Client: Which surface of the target, a bacterial dihydrofolate reductase, does this minibinder cover?

The target sequence is: MTTPRSLTFVVAIASNGVIGRNNALPWRLKADLAHFKAVTLGHPIVMGRKTWESLGRPLPGRRNMVVTRNADYRAIGAEVFATPEAAVNAVAEGPLFVIGGAQLYKELLPMADRLLITEVLADVEGDAYFPPFNLDTFRECSREHHPADADNQFAFDIVDYRRR

The 83-residue starting design is: MNERNERILIELLKNFAEEMAIFMGVTEEELLNKEELKDWLAKKFRKYVRTFYADEIDLDFVDSFTADELYYLMKYYRKRRGE

A model of the two together, with the target as the first chain:
Amino acid sequence: MTTPRSLTFVVAIASNGVIGRNNALPWRLKADLAHFKAVTLGHPIVMGRKTWESLGRPLPGRRNMVVTRNADYRAIGAEVFATPEAAVNAVAEGPLFVIGGAQLYKELLPMADRLLITEVLADVEGDAYFPPFNLDTFRECSREHHPADADNQFAFDIVDYRRR
Amino acid sequence: MNERNERILIELLKNFAEEMAIFMGVTEEELLNKEELKDWLAKKFRKYVRTFYADEIDLDFVDSFTADELYYLMKYYRKRRGE
């Protein structure tokens, strides 16, 4: 049985729209890291060049895919694609997870089937923002609340949105 | 002062190693038994401290440790925690 390809965003977004600061997450949310691992492990992940460079190494147990217009770019441990569409077309079935950054989210949002959004319940300082989009084109399928505690700076909700 | 900074450093190293292992999808043992990750982990740790803890620990104190020293401390205190 084959599973249709599903283009799924995985992203944590602060209440003020921030997704990053200085090429890193501007929060410590251990439960969100566990969520990220649980959903992506064993599946392809696609990212922009800046996100790849901020990682500095491939994420184990996942097919690492990097989008950059630089034809000579080398990403040891990853596959390099000239366009977001080329990366998406390289996955024939199953979930493909978009893990950032802001430009890649913006370019792929029209094609996204599903948004797995961690809604961080705080305003935070940052320099990268999730692109504007019409949430009415998506339906909320589930919402799971996680409180702030010693390991999680802020409370957050993990929300599963699917395109209508 | 150095005792306070040392106590904070140890707690940050323990938290960092656990969170990094989760993010990478490996165990702490797998993460901390690969010498080739030493320099990368040290770089990530320094950024982690500067990002979240610049107001809580003397950054010059943290920067006085080599990558070898930071990696050894991560390994040593994981062992004590993971008994």
């Amino acid at each position: 049985m084959t599973t249709p390809r599903s283009l799924t965003f995985v992203v944590a977004i602060a209440s003020n729209g921030v997704i990053g600061r200085n090429n890193a997450l501007p929060w410590r949310l251990k439960a969100d890291l566990a969520h990220f691992k649980a959903v992506t492990l064993g599946h392809p992940i696609v990212m922009g060049r800046k996100t790849w460079e901020s990682l500095g190494r491939p994420l184990p147990g996942r097919r690492n895919m990097v989008v950059t217009r630089n034809a000579d770019y080398r990403a040891i441990g990853a596959e390099v694609f000239a366009t977001p569409e080329a990366a998406v077309n390289a996955v024939a079935e199953g979930p493909l997870f978009v893990i950032g950054g802001a430009q890649l989210y913006k370019e792929l949002l029209p094609m996204a089937d599903r948004l797995l959004i961690t809604e961080v319940l705080a305003d935070v300082e940052g320099d990268a923002y999730f692109p504007p989009f019409n949430l009415d084109t998506f339906r909320e399928c589930s919402r799971e609340h996680h409180p702030a505690d010693a390991d999680n700076q802020f409370a957050f909700d993990i929300v599963d949105y699917r395109r209508r | 002062m150095n005792e306070r900074n040392e106590r904070i450093l140890i707690e940050l190293l323990k938290n960092f190693a656990e969170e990094m292992a989760i993010f990478m999808g490996v165990t702490e043992e797998e993460l901390l038994n690969k010498e080739e990750l030493k320099d990368w982990l040290a770089k990530k740790f320094r950024k982690y401290v500067r990002t979240f803890y610049a107001d809580e620990i003397d950054l010059d104190f943290v920067d006085s440790f080599t990558a070898d020293e930071l990696y050894y401390l991560m390994k040593y205190y994981r062992k004590r925690r993971g008994e």

Consultant: It covers a hydrophobic patch formed by the target's Leu33, Phe36, Leu55 and Leu59, along with the loop carrying Pro26, Trp27 and Arg28. The target's Lys30 and Arg57 add positive charge, and the binder meets this surface mainly with helices 1 and 3. All the structures and binding outcomes here are computed, and none is measured.

Client: The first trial makes binder mutations N2S, L12N and K44Q. Is their effect on affinity positive, negative or null?

Consultant: Null, as predicted, so the start remains the working design. Binder positions 2 and 12 have no lasting contact with the target. Lys44 hydrogen-bonds to the backbone of target Ser54 and Leu55, whereas Gln44 keeps only the Ser54 bond. Binder Lys47 also trades its bond to target Asn22 for bonds to Asn23 and Ser54, which may compensate.

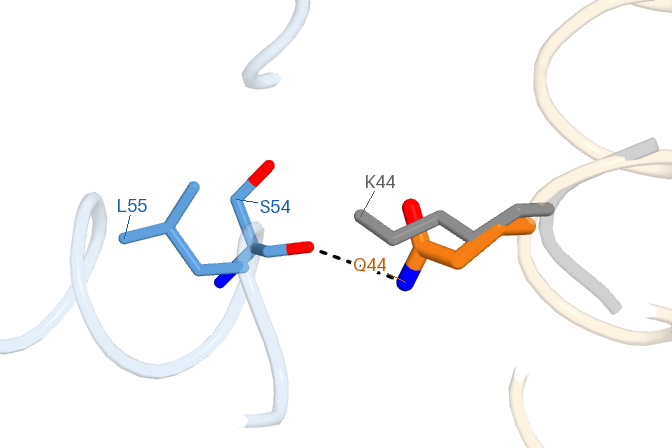
K44Q beside target Ser54 and Leu55, with the old side chain gray, the new one orange and target residues blue. In every panel, a dashed line is a polar contact in that particular model; the description keeps to bonds found in a majority of the models.

Client: Describe the binding consequence of F52E.

Consultant: Decline, and the predicted drop is large. Binder Phe52 rests against target Pro26, Trp27 and Arg28. Glutamate keeps the first two and adds a hydrogen bond to the Trp27 backbone, but loses Arg28 despite their opposite charges. Binder Tyr48 also loses its packing with Arg28, and Val26 with target Pro60. A flat ring seems to suit this loop better than a carboxylate.

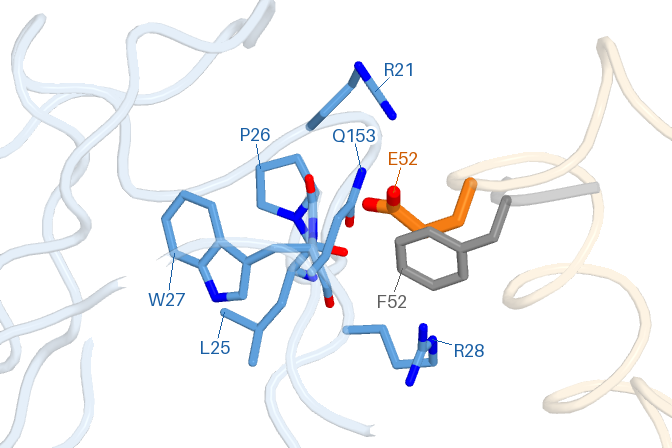
F52E with target Arg21, Leu25, Pro26, Trp27 and Arg28.

Client: Does combining I22V, F23E and F52D impair binding?

Consultant: Yes, predicted binding is severely impaired. Binder Ile22 ordinarily touches target Lys30, Leu33 and Ala34, Phe23 sits in the hydrophobic patch, and Phe52 covers the loop. The variant shortens one side chain and turns both rings into acids. It cannot be placed reliably on the target, so its new contacts are unknown, and this trial alone cannot divide the blame.

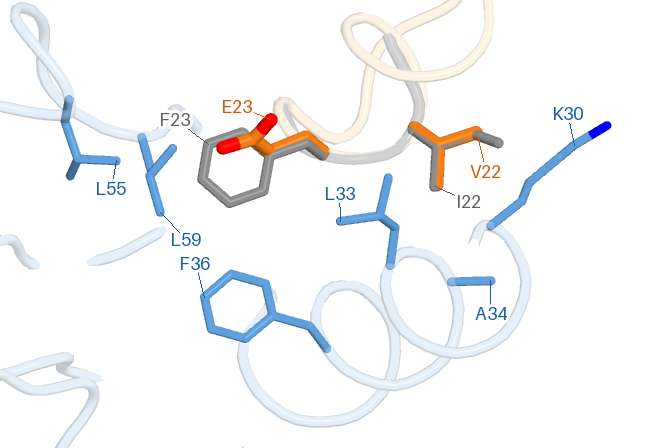
F23E and I22V, laid onto the earlier design's pose, with target Lys30, Leu33, Ala34, Phe36, Leu55 and Leu59.

Client: Is the effect of F23E alone positive, negative or null?

Consultant: Strongly negative in the prediction. Binder Phe23 nestles among target Leu33, Phe36, Leu55 and Leu59, and with glutamate there no dependable binding arrangement emerges. The likely reason is that burying a carboxylate strips away its water, while these nonpolar neighbours offer no charge or side-chain hydrogen bond in return.

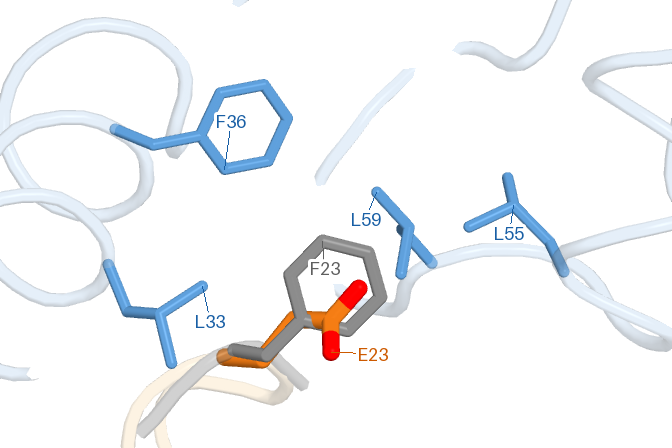
F23E among target Leu33, Phe36, Leu55 and Leu59.

Client: What is the consequence of N15D, L37Q and T51S?

Consultant: None, as modelled. Binder positions 15 and 51 make no persistent contact before or after. Leu37 lies against target Arg57, while Gln37 only grazes it, which suggests that this contact contributes little. The working design is still the start.

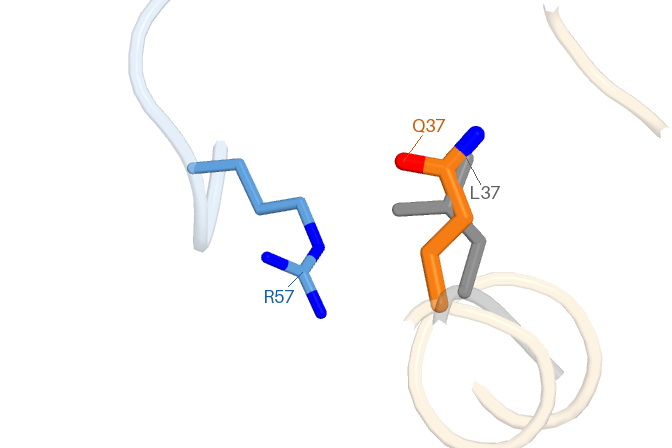
L37Q next to target Arg57.

Client: Do L37W, T51Q and F52W together impair binding?

Consultant: No, binding is predicted to stay about the same, and the mutations are not kept. Binder Trp37 reaches target Pro60 as well as Arg57, Gln51 hydrogen-bonds to the backbone of target Leu25, and Trp52 preserves phenylalanine's loop contacts. Another aromatic ring thus appears acceptable at 52, though the extra contacts bring no net gain.

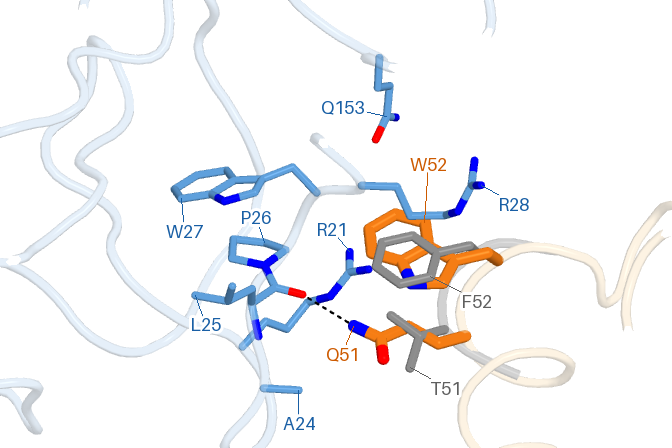
F52W and T51Q with target Arg21, Ala24, Leu25, Pro26, Trp27 and Arg28.

Client: Which way does affinity move with K47L and Y48D, if at all?

Consultant: Sharply down, according to the prediction. Binder Lys47 hydrogen-bonds to the backbone of target Asn22, and Tyr48 leans on target Arg28. Leucine's side chain cannot donate that bond, and aspartate lacks tyrosine's broad face. Either loss could matter, but the variant's position is too uncertain to show its contacts.

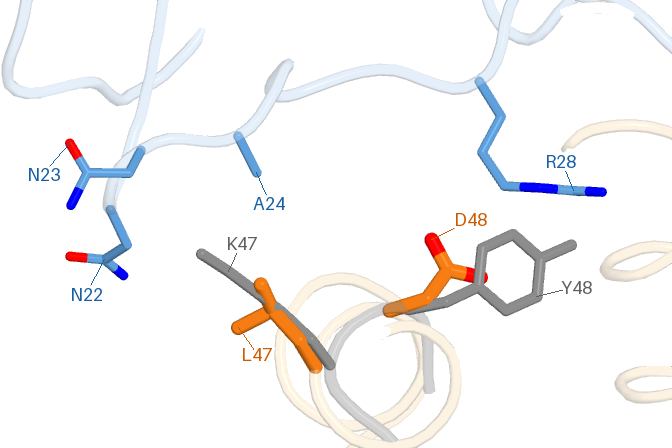
K47L and Y48D with target Asn22, Asn23, Ala24 and Arg28.

Client: Give me a verdict on I22M with W40K.

Consultant: Decline, computed to be steep. Binder Trp40 hydrogen-bonds to the backbone of target Leu55 and lies along Arg57. Lysine removes that ring and may bring like charges together, while methionine may fit less well than Ile22 against target Lys30, Leu33 and Ala34. No trustworthy complex results, and the two effects cannot be separated.

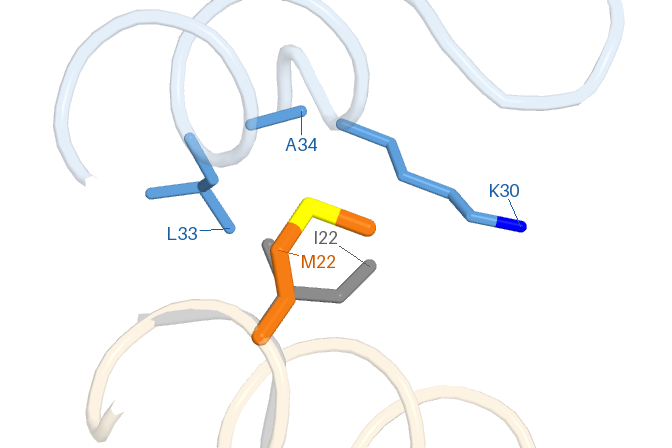
I22M, laid onto the earlier design's pose, with target Lys30, Leu33 and Ala34.

Client: Does F52H impair binding?

Consultant: No, it improves predicted binding and enters the working design. Binder His52 stays against target Trp27 and Arg28, though phenylalanine's contact with Pro26 drops out here. Like tryptophan and unlike glutamate, histidine retains an aromatic ring, which may be why it fits. The contacts do not explain why it surpasses phenylalanine.

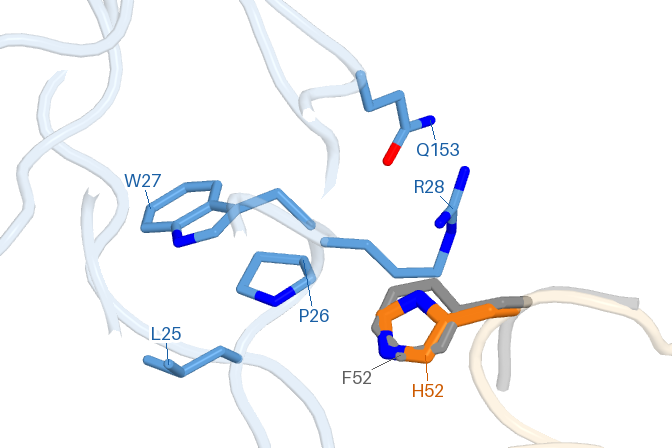
F52H with target Leu25, Pro26, Trp27, Arg28 and Gln153.

Client: On that background, are G25Y and L37Q positive, negative or null?

Consultant: Negative, by a wide predicted margin, with no reliable placement of the binder. Its Gly25 sits in a loop that just brushes target Lys37 and Arg62, while its Leu37 meets target Arg57. Since L37Q is tolerated in an earlier combination, suspicion falls on G25Y. Tyrosine might crowd the target or disfavor a bend that glycine allows, but the mutation is not tested alone.

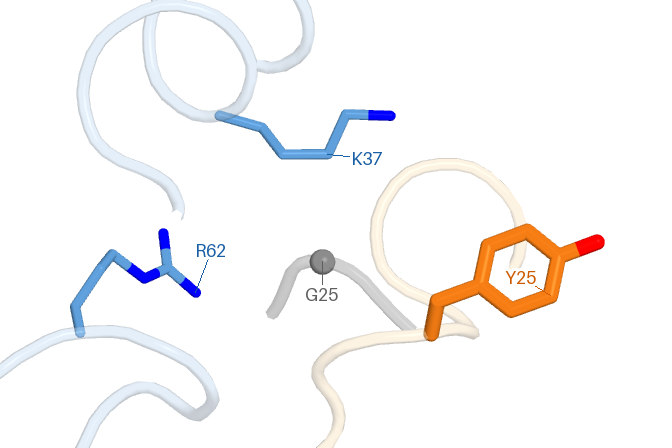
G25Y, laid onto the earlier design's pose, with target Lys37 and Arg62.

Client: How would you sum up T51M with M74F?

Consultant: Improvement in predicted binding, so both are carried forward. Binder Thr51 now hydrogen-bonds through its backbone to target Arg21. Met51 keeps that bond and adds packing against the arginine, plausibly because its longer, flexible side chain reaches farther. Position 74, in binder helix 5, has no regular target contact with either residue. Met51 offers the visible explanation, but an indirect contribution from Phe74 remains possible.

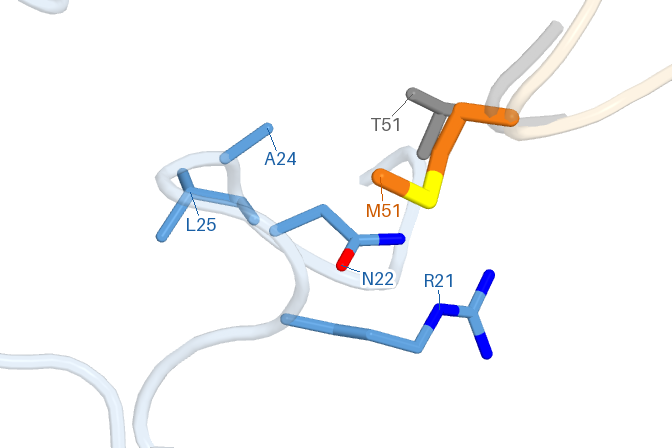
T51M with target Arg21, Asn22, Ala24 and Leu25.

Client: Do E18W and E19L weaken binding?

Consultant: Yes, the expected loss is large. Binder Glu18 lies against target Lys30 and forms a salt bridge with it, while Glu19 touches target Leu33. The variant has no well-defined bound arrangement. Removing two acids probably spoils the match to this positively charged surface, although tryptophan's bulk could also interfere.

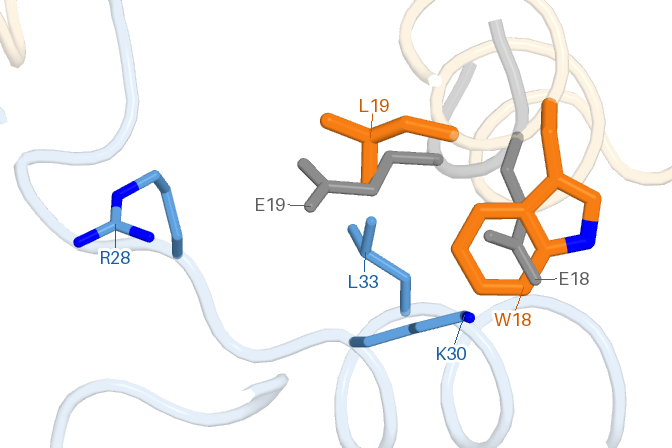
E18W and E19L, laid onto the earlier design's pose, with target Arg28, Lys30 and Leu33.

Client: Is the effect of A17L and D55E positive, negative or null?

Consultant: Null in the model, so neither is retained. Neither binder position engages the target consistently, before or after. Binder Met51 picks up a contact with target Ala24, without an evident benefit.

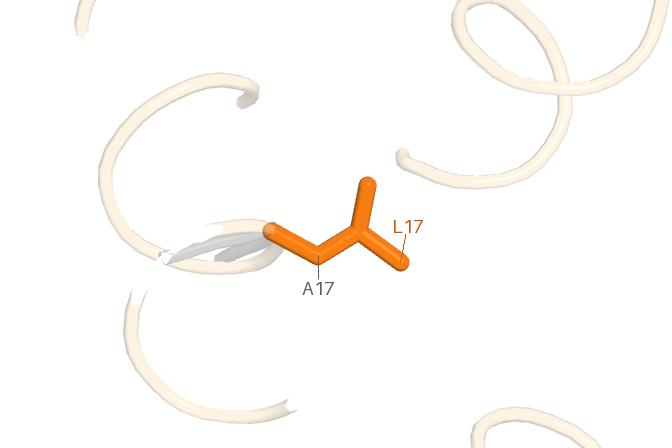
A17L, with no target residue close enough to be drawn.

Client: And the consequence of E11K with K44Q?

Consultant: None is predicted, and the working design stands. Binder position 11 makes no lasting contact, and Gln44 supplies the same hydrogen bond to the target's Ser54 backbone as lysine. Binder Lys47 switches from the backbone of target Asn22 to that of Ser54, and Met51 gains target Pro26.

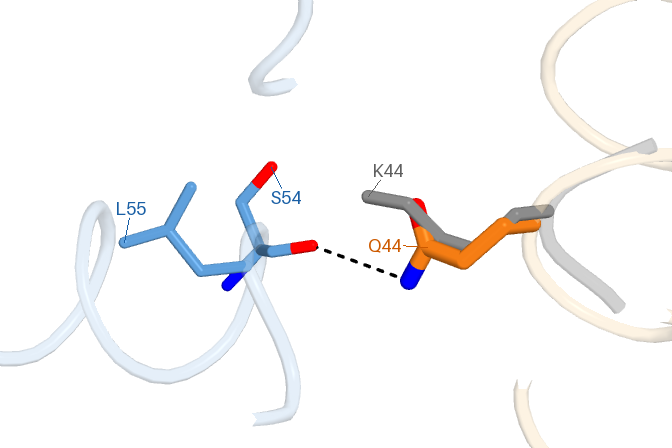
K44Q with target Ser54 and Leu55.

Client: Does K44Q impair binding when paired with E3S?

Consultant: No, modelled binding is left intact, though the pair is not adopted. Binder position 3 has no stable contact, and Gln44 again bonds to the backbone of target Ser54, while Lys47 leaves target Asn22 for Ser54. Across these backgrounds, a neutral hydrogen-bond donor seems to serve as well as a charged one at 44.

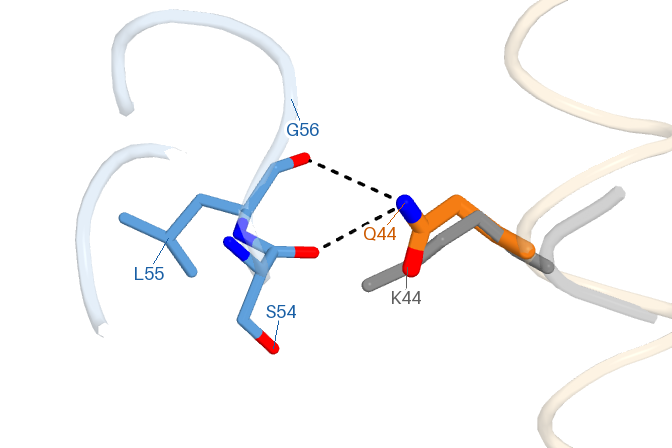
K44Q with target Ser54, Leu55 and Gly56.

Client: Are L12A, M20L and T66S positive, negative or null for affinity?

Consultant: Positive, as computed, and all three join the working design. None of these binder positions holds a steady target contact, before or after. Elsewhere, binder Asn15 gains target Arg28, Lys47 bonds to the backbone of target Asn23, and Met51 reaches target Pro26, while binder Tyr53 lets go of Arg28. The binder may settle a little differently, but the contacts do not reveal which mutation helps.

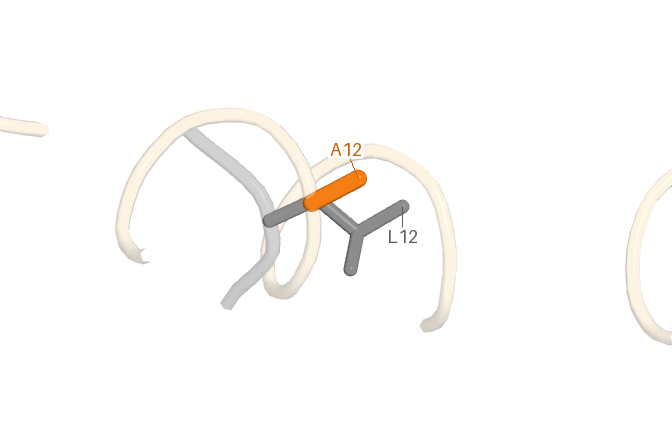
L12A, with no target residue near enough to be shown.

Client: What verdict describes E19K with H52N?

Consultant: Decline, predicted to be large. In the working design, binder Glu19 forms a salt bridge with target Arg28 and touches Leu33, and His52 covers target Pro26, Trp27 and Arg28. Lysine could repel Arg28, and asparagine gives up the ring. Either or both may be responsible, and the variant's own contacts cannot be assigned with confidence.

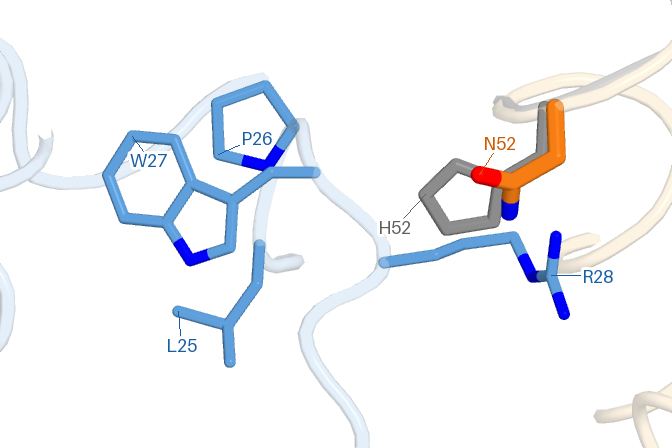
H52N, laid onto the earlier design's pose, with target Leu25, Pro26, Trp27 and Arg28.

Client: Do N2L, D55E and D63Y impair binding?

Consultant: No, predicted binding is essentially unchanged, and the working design stays as it is. Binder positions 2 and 55 lie in loops and 63 in helix 4. Neither the old nor the new side chains keep contact with the target, which fits the lack of effect.

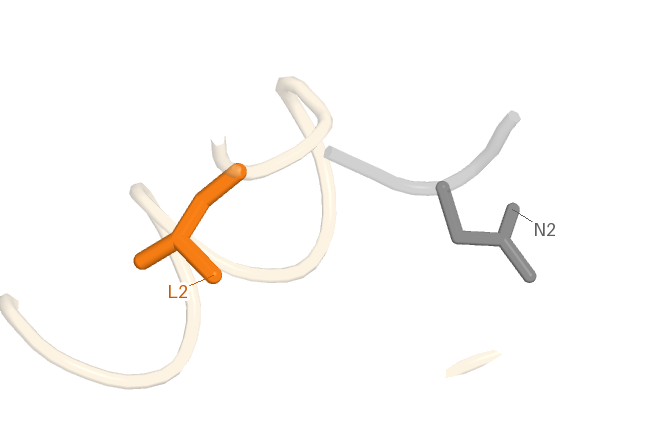
N2L, with the old binder laid onto the new pose and no target residue close enough to be drawn.

Client: Which design comes out best overall?

Consultant: The one carrying L12A, M20L, T51M, F52H, T66S and M74F. It is predicted to bind far better than the start, and its interface is modelled with confidence.

Its sequence is: MNERNERILIEALKNFAEELAIFMGVTEEELLNKEELKDWLAKKFRKYVRMHYADEIDLDFVDSFSADELYYLFKYYRKRRGE

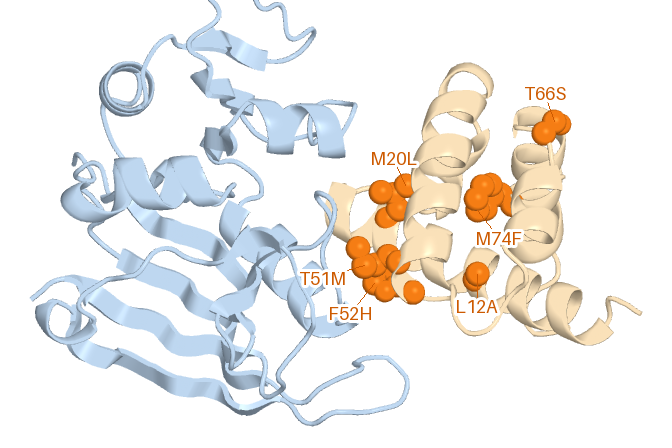
The whole final complex, with the target pale blue, the binder pale orange and side chains that differ from the start as orange spheres.

Client: So what does this target want from a binder?

Consultant: The predictions favor a hydrophobic centre on binder helix 1, with Phe23 in the target's leucine-rich patch and Ile22 alongside, flanked by acidic Glu18 and Glu19 facing target Lys30 and Arg28. On helix 3 they favor rings: Trp40 against target Arg57, Tyr48 against Arg28, and an aromatic residue at 52 over the loop, histidine being the best tried. Binder Met51 extends the packing to target Arg21, Ala24 and Pro26, while 44 accepts lysine or glutamine as a donor to the target backbone.

The clearest thing to avoid is an acid at binder position 23 or 52, where glutamate alone greatly weakens predicted binding. More tentatively, because those mutations come in groups, the predictions favor keeping the acids at 18 and 19, the rings at 40 and 48, and the small glycine at 25.